Student: What is the target?

Tutor: A bacterial protein annotated as pyridoxamine 5'-phosphate oxidase, possibly just one domain of it.

Student: Here are the starting sequences.

Target: MSVREREEFLAGTHIGVLSVPDGRAPLLIPIWYAYTPGGDVRISTSSGTRKYDLIRTAPAVGFAVQQEAMPYRYVSVDGPVAGHEPVDPAEYREWSIRYLGPEQGERFFAAVQDDLGGWVTFRIRPERWRTFDFGKEFT

Binder: MDEIAKLLIEYAEKYGSDISAEEIEELITKHSNDPKFFAFLAAFKQADEKTKEKILKLLLEWMQE

Predicted structure:
Amino acid sequence: MSVREREEFLAGTHIGVLSVPDGRAPLLIPIWYAYTPGGDVRISTSSGTRKYDLIRTAPAVGFAVQQEAMPYRYVSVDGPVAGHEPVDPAEYREWSIRYLGPEQGERFFAAVQDDLGGWVTFRIRPERWRTFDFGKEFT
Amino acid sequence: MDEIAKLLIEYAEKYGSDISAEEIEELITKHSNDPKFFAFLAAFKQADEKTKEKILKLLLEWMQE
């Protein structure tokens, strides 16, 4: 994929998989995320979990998304955790709508919005990219 | 997936719902190919215990629509 193609694919709506160092084999976590081309991958989780602690101390993490419908495509990135911040409720509402649709996303956000205290958004900087697009055949 | 069925059954029993374990398993089977089902699960895995219970309630309500 070109730079534009891989960034546009990652900016789409997918359930991603986060890879975090955890001793022998990394922890692999299906997770909601957000990405804007040129930026970092943003993921959110509650503090006080084991996965939160692992992410906080990791020198680098991986992140992958795929499309299983034809044409098959995937994008994988890895890099450092560039920073973290408290979850922004307005951003998490947008995620809820994007993943669950307008009706269920609003109901979901309304139900959980008062519990977002102590949730953290991590920013993962994509330093290395690996991509595949089955729709691109021999030229 | 077996774990989410157990949790929904436990939730239903705890709060006196009259939905049976068999009905819950049928709802899961009906919805398991819907992208929203997997989106609910991904959010569930990131939540603390109090929020997990709210997500289970929302998931069960959505599957019954």

Where do they meet?

Tutor: The binder's third and fourth helices face a site built from target strands and loops, including Ile15, Trp32 and Trp119, and a helical stretch from Tyr99 to Asp115. All structures and binding effects here are computed, not measured. Each round makes swaps in the binder's parent sequence, the best so far.

Student: With isoleucine in place of Lys36 and leucine in place of Ala43, is it a stronger binder?

Tutor: No, it is predicted to be far weaker. Position 36 loses its hydrogen bond to the backbone of target Leu100. Leu43 meets target Trp32 and Phe108 as alanine does, but binder Phe40 loses Phe108, which may reflect crowding.

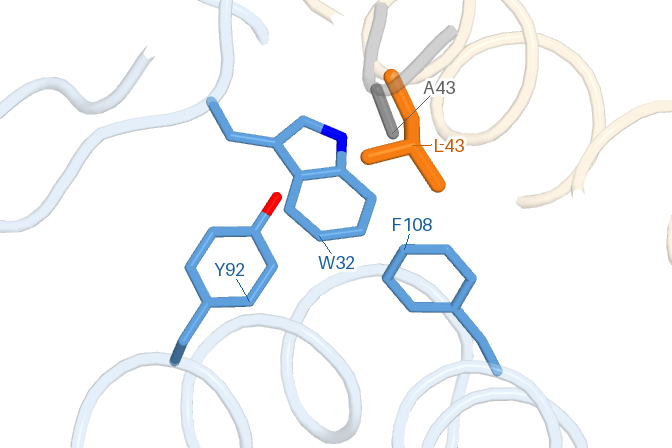
Leucine in place of Ala43 near target Trp32, Tyr92 and Phe108, with the old side chain gray, the new orange and the target blue. Dashes in these pictures mark polar contacts in a single prediction; the text follows the consensus of the predictions, so the two can differ.

Student: Which way does affinity move with phenylalanine in place of Lys36 and glutamine in place of Ala47?

Tutor: Downward, in the prediction. Phe36 touches target Leu100 and Gln104 but cannot make lysine's hydrogen bond. Gln47 still meets target Trp119, while the neighbouring binder backbone loses bonds to target Ser46 and Lys51.

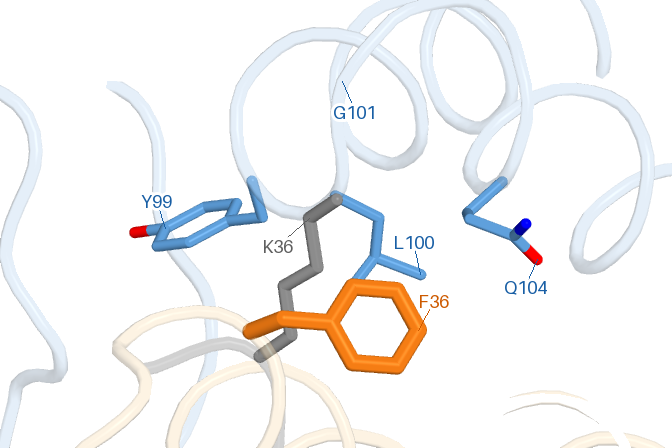
Phenylalanine in place of Lys36, near target Leu100 and Gln104.

Student: True or false: alanine in place of Asp48 with glutamine in place of Glu65 strengthens binding.

Tutor: False; predicted binding is essentially unchanged. Position 48 only grazes the target either way. Gln65 gives up the salt bridge to target Arg107 but keeps the hydrogen bond to Gln104, so that bridge seems dispensable.

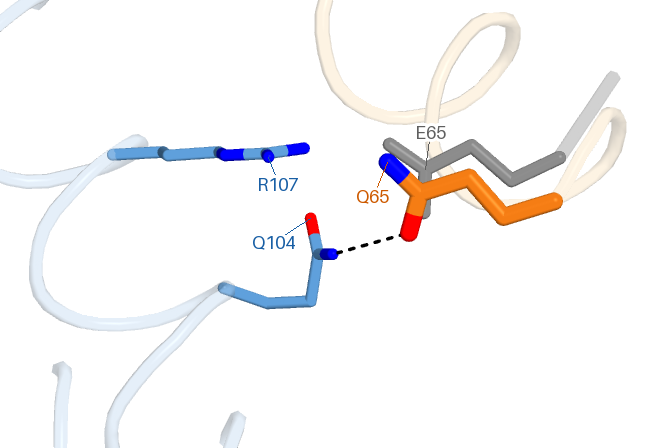
Glutamine in place of Glu65, near target Gln104 and Arg107.

Student: Do asparagine in place of Tyr15 and valine in place of Leu58 make a stronger binder?

Tutor: Yes, it is predicted stronger, and becomes the parent sequence. Position 15, in the first helix, has no lasting target contact. In the fourth helix, Val58 keeps target Phe108 and trades Ala111 for Arg107. The smaller side chain may fit better, though neither swap is isolated.

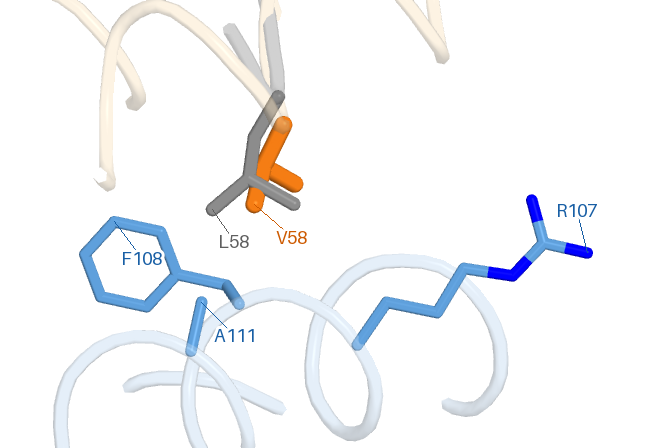
Valine in place of Leu58, near target Arg107, Phe108 and Ala111.

Student: Where does affinity go with leucine in place of Phe40 and aspartate in place of Val58?

Tutor: Sharply downward, as modelled. Leu40 retains target Leu100 and Phe108. Asp58 hydrogen-bonds to target Gln104 but abandons Arg107 and Phe108; a charge probably suits this greasy patch poorly.

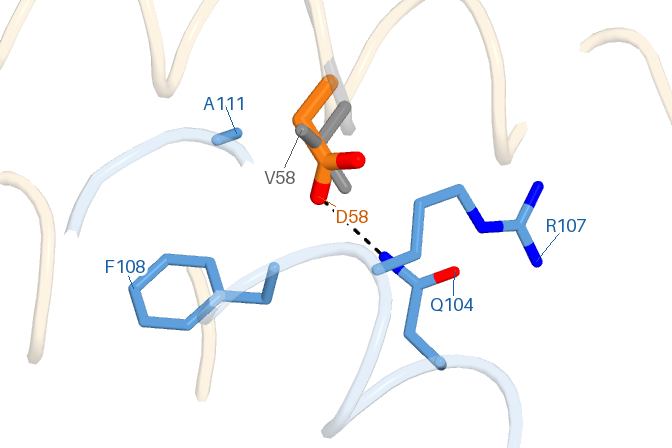
Aspartate in place of Val58, near target Gln104, Arg107 and Phe108.

Student: True or false: lysine in place of Phe38 with alanine in place of Gln46 improves binding.

Tutor: True, by prediction, and both enter the parent sequence. Lys38 exchanges nonpolar contact with target Ile15 and Pro30 for a salt bridge to Glu68. Ala46 loses glutamine's side-chain bond to target Thr45 but keeps its backbone bonds to Thr45 and Ser46. Binder Asp48 also gains a hydrogen bond to that serine.

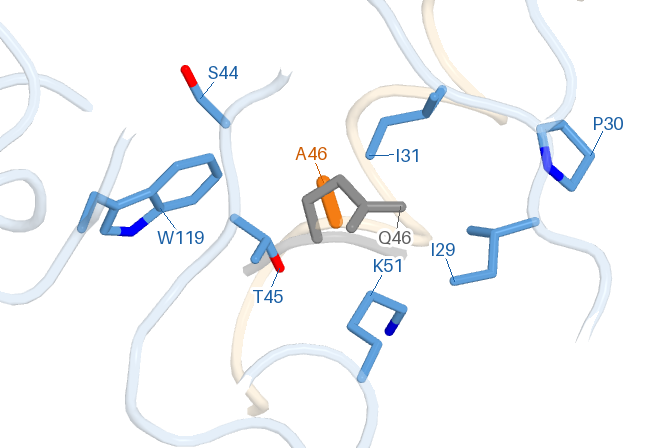
Alanine in place of Gln46, near target Ile31, Thr45 and Trp119.

Student: Is it stronger with isoleucine in place of Lys38 and glutamine in place of Ala46?

Tutor: No, it is expected to be weaker. Gln46 recovers its side-chain bond to target Thr45, but Ile38 forfeits the Glu68 bridge and only brushes target Ile15. With glutamine back, binder Asp48 also loses target Ser46.

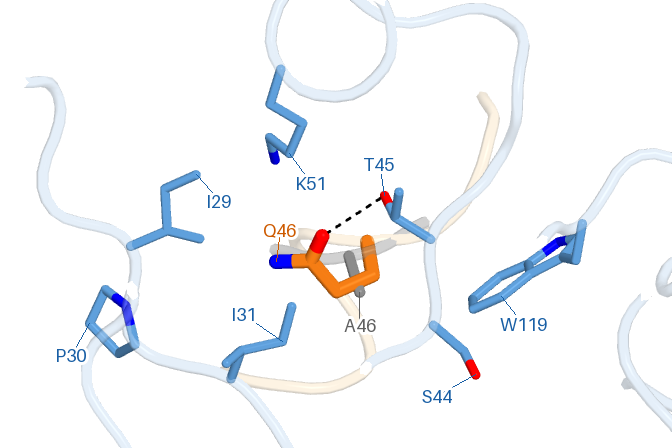
Glutamine in place of Ala46, near target Ile31, Thr45 and Trp119.

Student: How does affinity move with histidine in place of Ala39 and lysine in place of Val58?

Tutor: The prediction falls steeply. His39 keeps the backbone bond to target Trp32 and adds a bond to Tyr99's backbone, but no longer nestles against Trp32. Lys58 leaves target Phe108 for Ala111. Bulk at 39 or charge at 58 could be responsible.

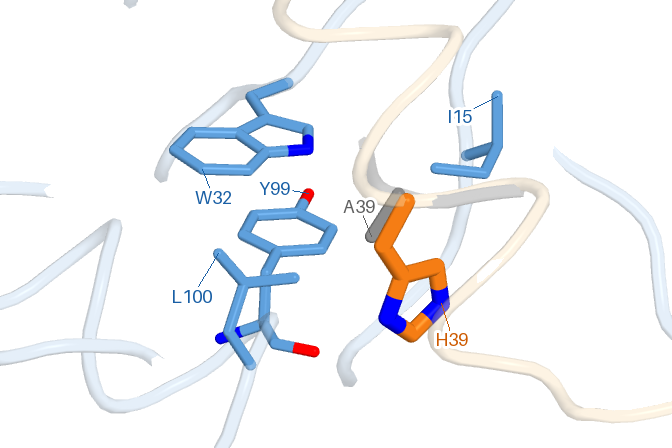
Histidine in place of Ala39, near target Ile15, Trp32 and Tyr99.

Student: True or false: serine in place of Trp62 with glutamine in place of Glu65 strengthens binding.

Tutor: False; predicted binding weakens. Ser62 replaces a broad ring against target Gln104 with a hydrogen bond, and Gln65 loses hold of Gln104 and Arg107. Since Gln65 was tolerated earlier, losing tryptophan is the likelier cause.

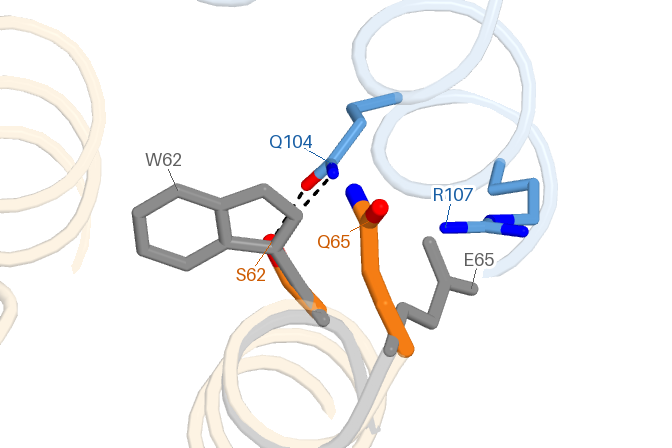
Serine in place of Trp62 and glutamine in place of Glu65, near target Gln104 and Arg107.

Student: Do arginine in place of Ala39 and glutamine in place of Ala43 give a stronger binder?

Tutor: No, a weaker one in the model. Arg39 reaches target Ile15 and bonds to Tyr99's backbone, while Gln43 adds bonds to target Tyr92 and Trp32's backbone. But binder Lys38 loses its salt bridge, suggesting that the larger residues shift the third helix.

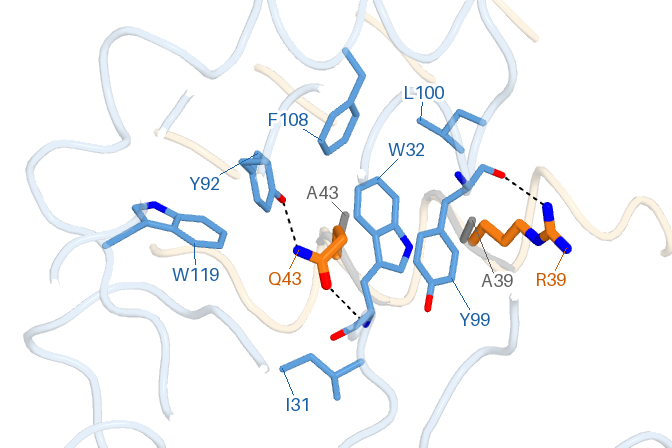
Arginine in place of Ala39 and glutamine in place of Ala43, near target Trp32, Tyr92 and Tyr99.

Student: Which way does affinity go with threonine in place of Asp48 and isoleucine in place of Val58?

Tutor: Downward, computationally. Thr48, in the loop between the contacting helices, loses the bond to target Ser46. Ile58 touches target Ala111 instead of Phe108, so being hydrophobic may not suffice there.

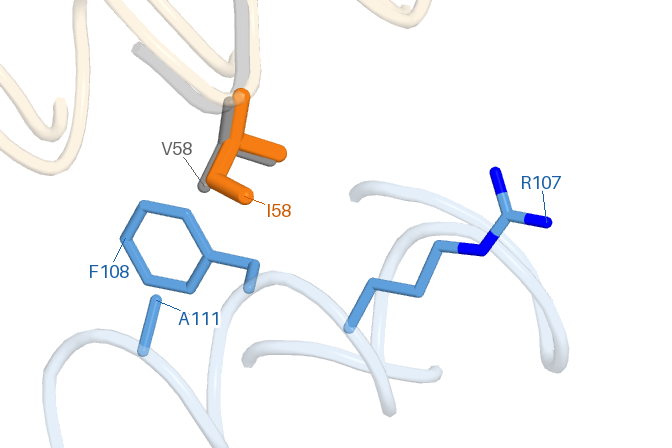
Isoleucine in place of Val58, near target Phe108 and Ala111.

Student: True or false: leucines in place of Ala39 and Ala42 strengthen binding.

Tutor: False; predicted binding is much weaker. Leu39 trades side-chain contact with target Trp32 for Ile15, and Leu42 trades target Ile31 for Pro30 and Trp32. Binder Lys38 and Thr51 lose target Glu68 and Asp115 respectively, as if the bulk unseats the binder.

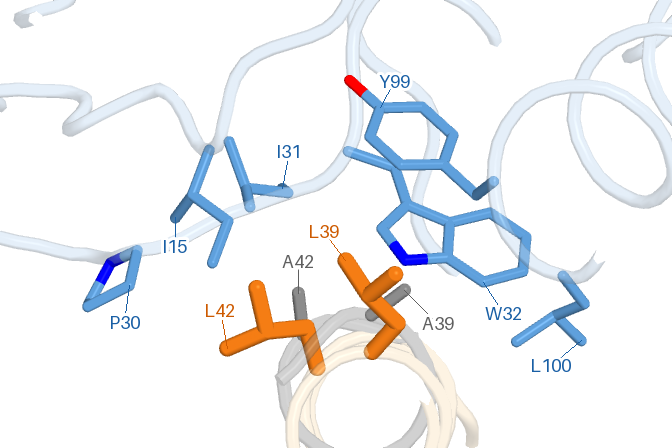
Leucines in place of Ala39 and Ala42, near target Ile15, Pro30 and Trp32.

Student: Is it stronger with leucine in place of Ala39 and arginine in place of Lys54?

Tutor: No, it is modelled as far weaker. Arg54 preserves the salt bridge to target Asp115 and adds Ala111 and Val112, though binder Thr51 loses Asp115. Leu39 again gives up resting against target Trp32. Every enlargement at 39 accompanies a decline, which suggests limited room.

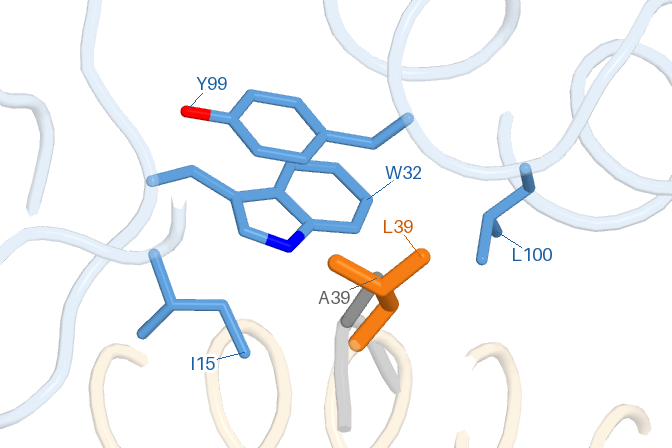
Leucine in place of Ala39, near target Ile15, Trp32, Tyr99 and Leu100.

Student: Where does affinity move with serine in place of Lys45 and glutamine in place of Lys52?

Tutor: Upward, in the prediction, making this the parent sequence. Ser45 keeps lysine's contact with target Pro30 and backbone bond to target Lys51; position 52 stays off the interface. Binder Ala46 gains target Ile31, binder Thr51 gains Trp119, and binder Asp48 now bonds to target Ser46 through its backbone. Shedding positive charge near target Lys51 may help, but the contacts don't settle it.

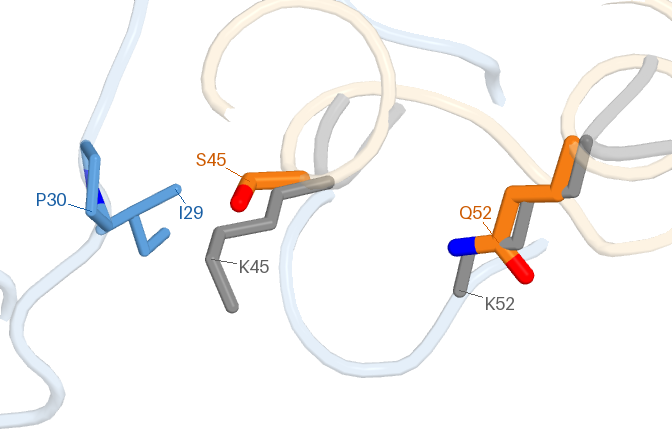
Serine in place of Lys45 and glutamine in place of Lys52, with target Ile29 and Pro30.

Student: True or false: leucine in place of Lys38 with lysine in place of Thr51 improves binding.

Tutor: False; predicted binding drops heavily. Leu38 cannot bridge to target Glu68. The binder's new Lys51 bonds to target Asp115's backbone but loses Val112, and binder Ala46 stops resting against target Thr45 and Trp119.

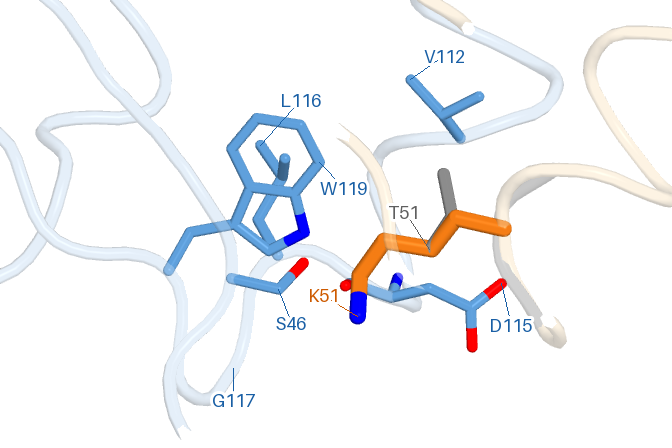
Lysine in place of Thr51, near target Val112, Asp115 and Trp119.

Student: Do asparagine in place of Asp48 and histidine in place of Lys50 make it stronger?

Tutor: No, it is expected to bind about as well. Asn48 keeps the backbone bond to target Ser46, which needs no charge. His50 only skims target Asp115, so lysine's contact there seems minor.

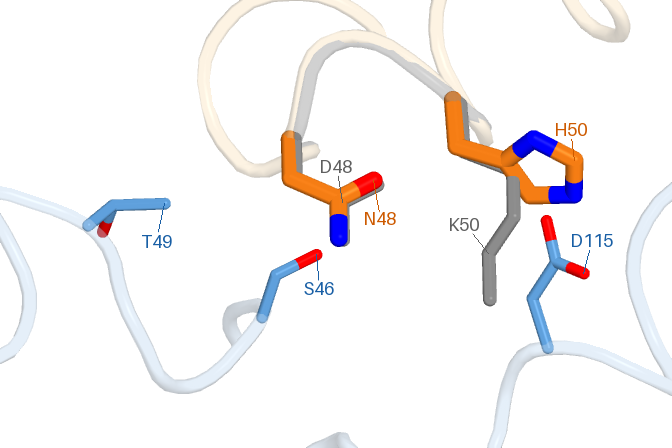
Asparagine in place of Asp48 and histidine in place of Lys50, near target Ser46 and Asp115.

Student: Which way does affinity move with tyrosine in place of Asp48 and aspartate in place of Glu65?

Tutor: Downward, as computed. Tyr48 keeps the backbone bond but leans on target Thr49 instead of Ser46. Asp65 retains glutamate's bonds to target Gln104 and Arg107, yet sits near the like-charged Glu103. Either could contribute.

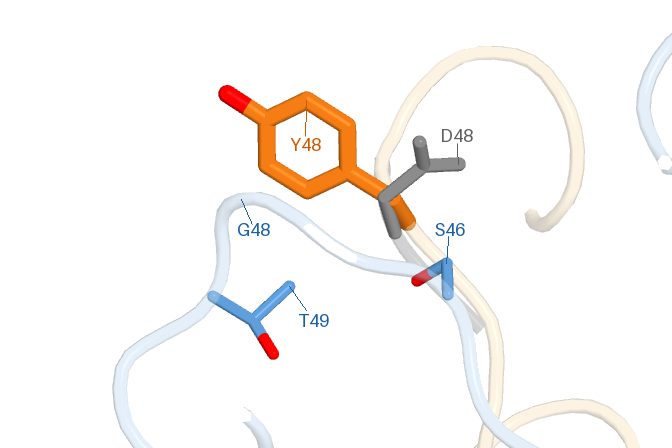
Tyrosine in place of Asp48, near target Ser46 and Thr49.

Student: True or false: glutamate in place of Ala43 with glycine in place of Asp48 strengthens binding.

Tutor: False; modelled binding weakens. Glu43 adds target Trp119 and a hydrogen bond to Tyr92, but puts a charge among aromatic rings, which is probably costly. Flexible Gly48 loses the bond to target Ser46.

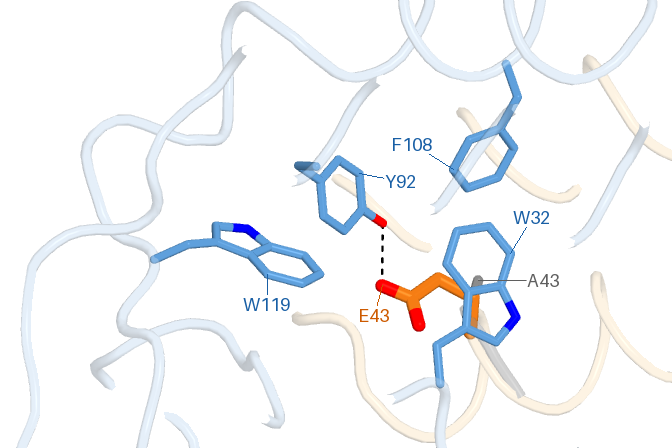
Glutamate in place of Ala43, near target Trp32, Tyr92, Phe108 and Trp119.

Student: Is it stronger with histidine in place of Lys50 and glutamine in place of Glu65?

Tutor: No, predicted binding is about the same. His50 hydrogen-bonds to target Asp115, where lysine simply rests. Gln65 keeps target Gln104, and losing the Arg107 bridge again shows no clear cost.

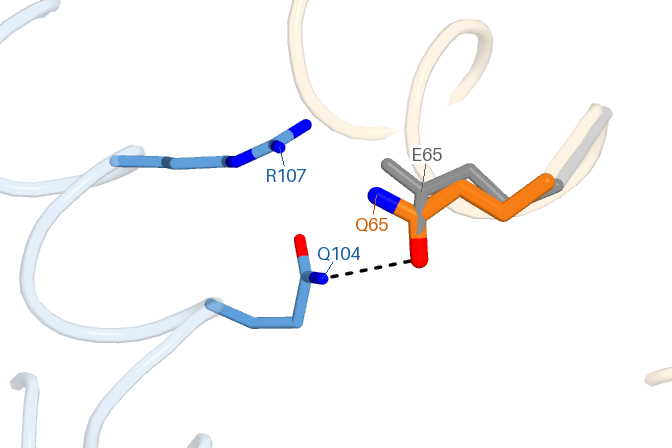
Glutamine in place of Glu65, near target Gln104 and Arg107.

Student: Which design comes out best?

Tutor: The one carrying Asn15, Lys38, Ser45, Ala46, Gln52 and Val58. It is predicted to bind far better than the start, with a confidently modelled interface.

Its sequence is: MDEIAKLLIEYAEKNGSDISAEEIEELITKHSNDPKFKAFLAAFSAADEKTQEKILKVLLEWMQE

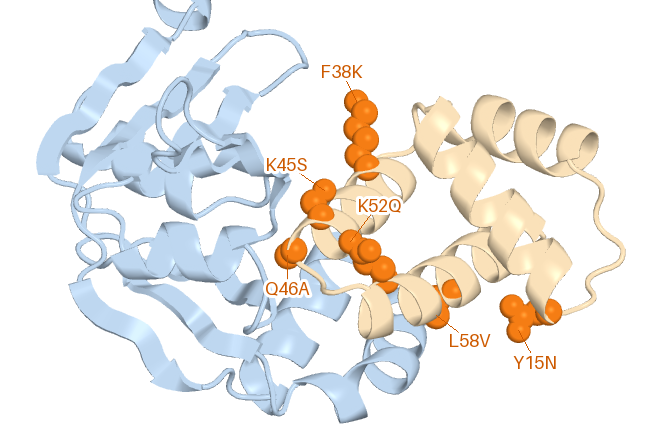
The final complex, with the target pale blue, the binder pale orange and side chains that differ from the start as orange spheres.

Student: So what does this target want from a binder?

Tutor: Swaps come in pairs, so individual preferences are inferences. The predictions favor a close-fitting third helix, with alanines at 39, 42 and 43 against target Ile31, Trp32, Tyr99 and Phe108, and small residues at 45 and 46 whose backbones bond to target Thr45, Ser46 and Lys51. They favor lysine at 36 beside target Leu100 and at 38 opposite Glu68.

Binder Phe40, Ile55 and Val58 cover target Phe108, binder Thr51 and Lys54 hold target Asp115, and binder Trp62 lies against target Gln104. Aspartate or asparagine suits 48, while 50 and 65 tolerate losing their charge.

The predictions argue against bulk at 39, 42 and 43, even when it adds hydrogen bonds, against charge at 58, and against nonpolar replacements for the lysines at 36 and 38.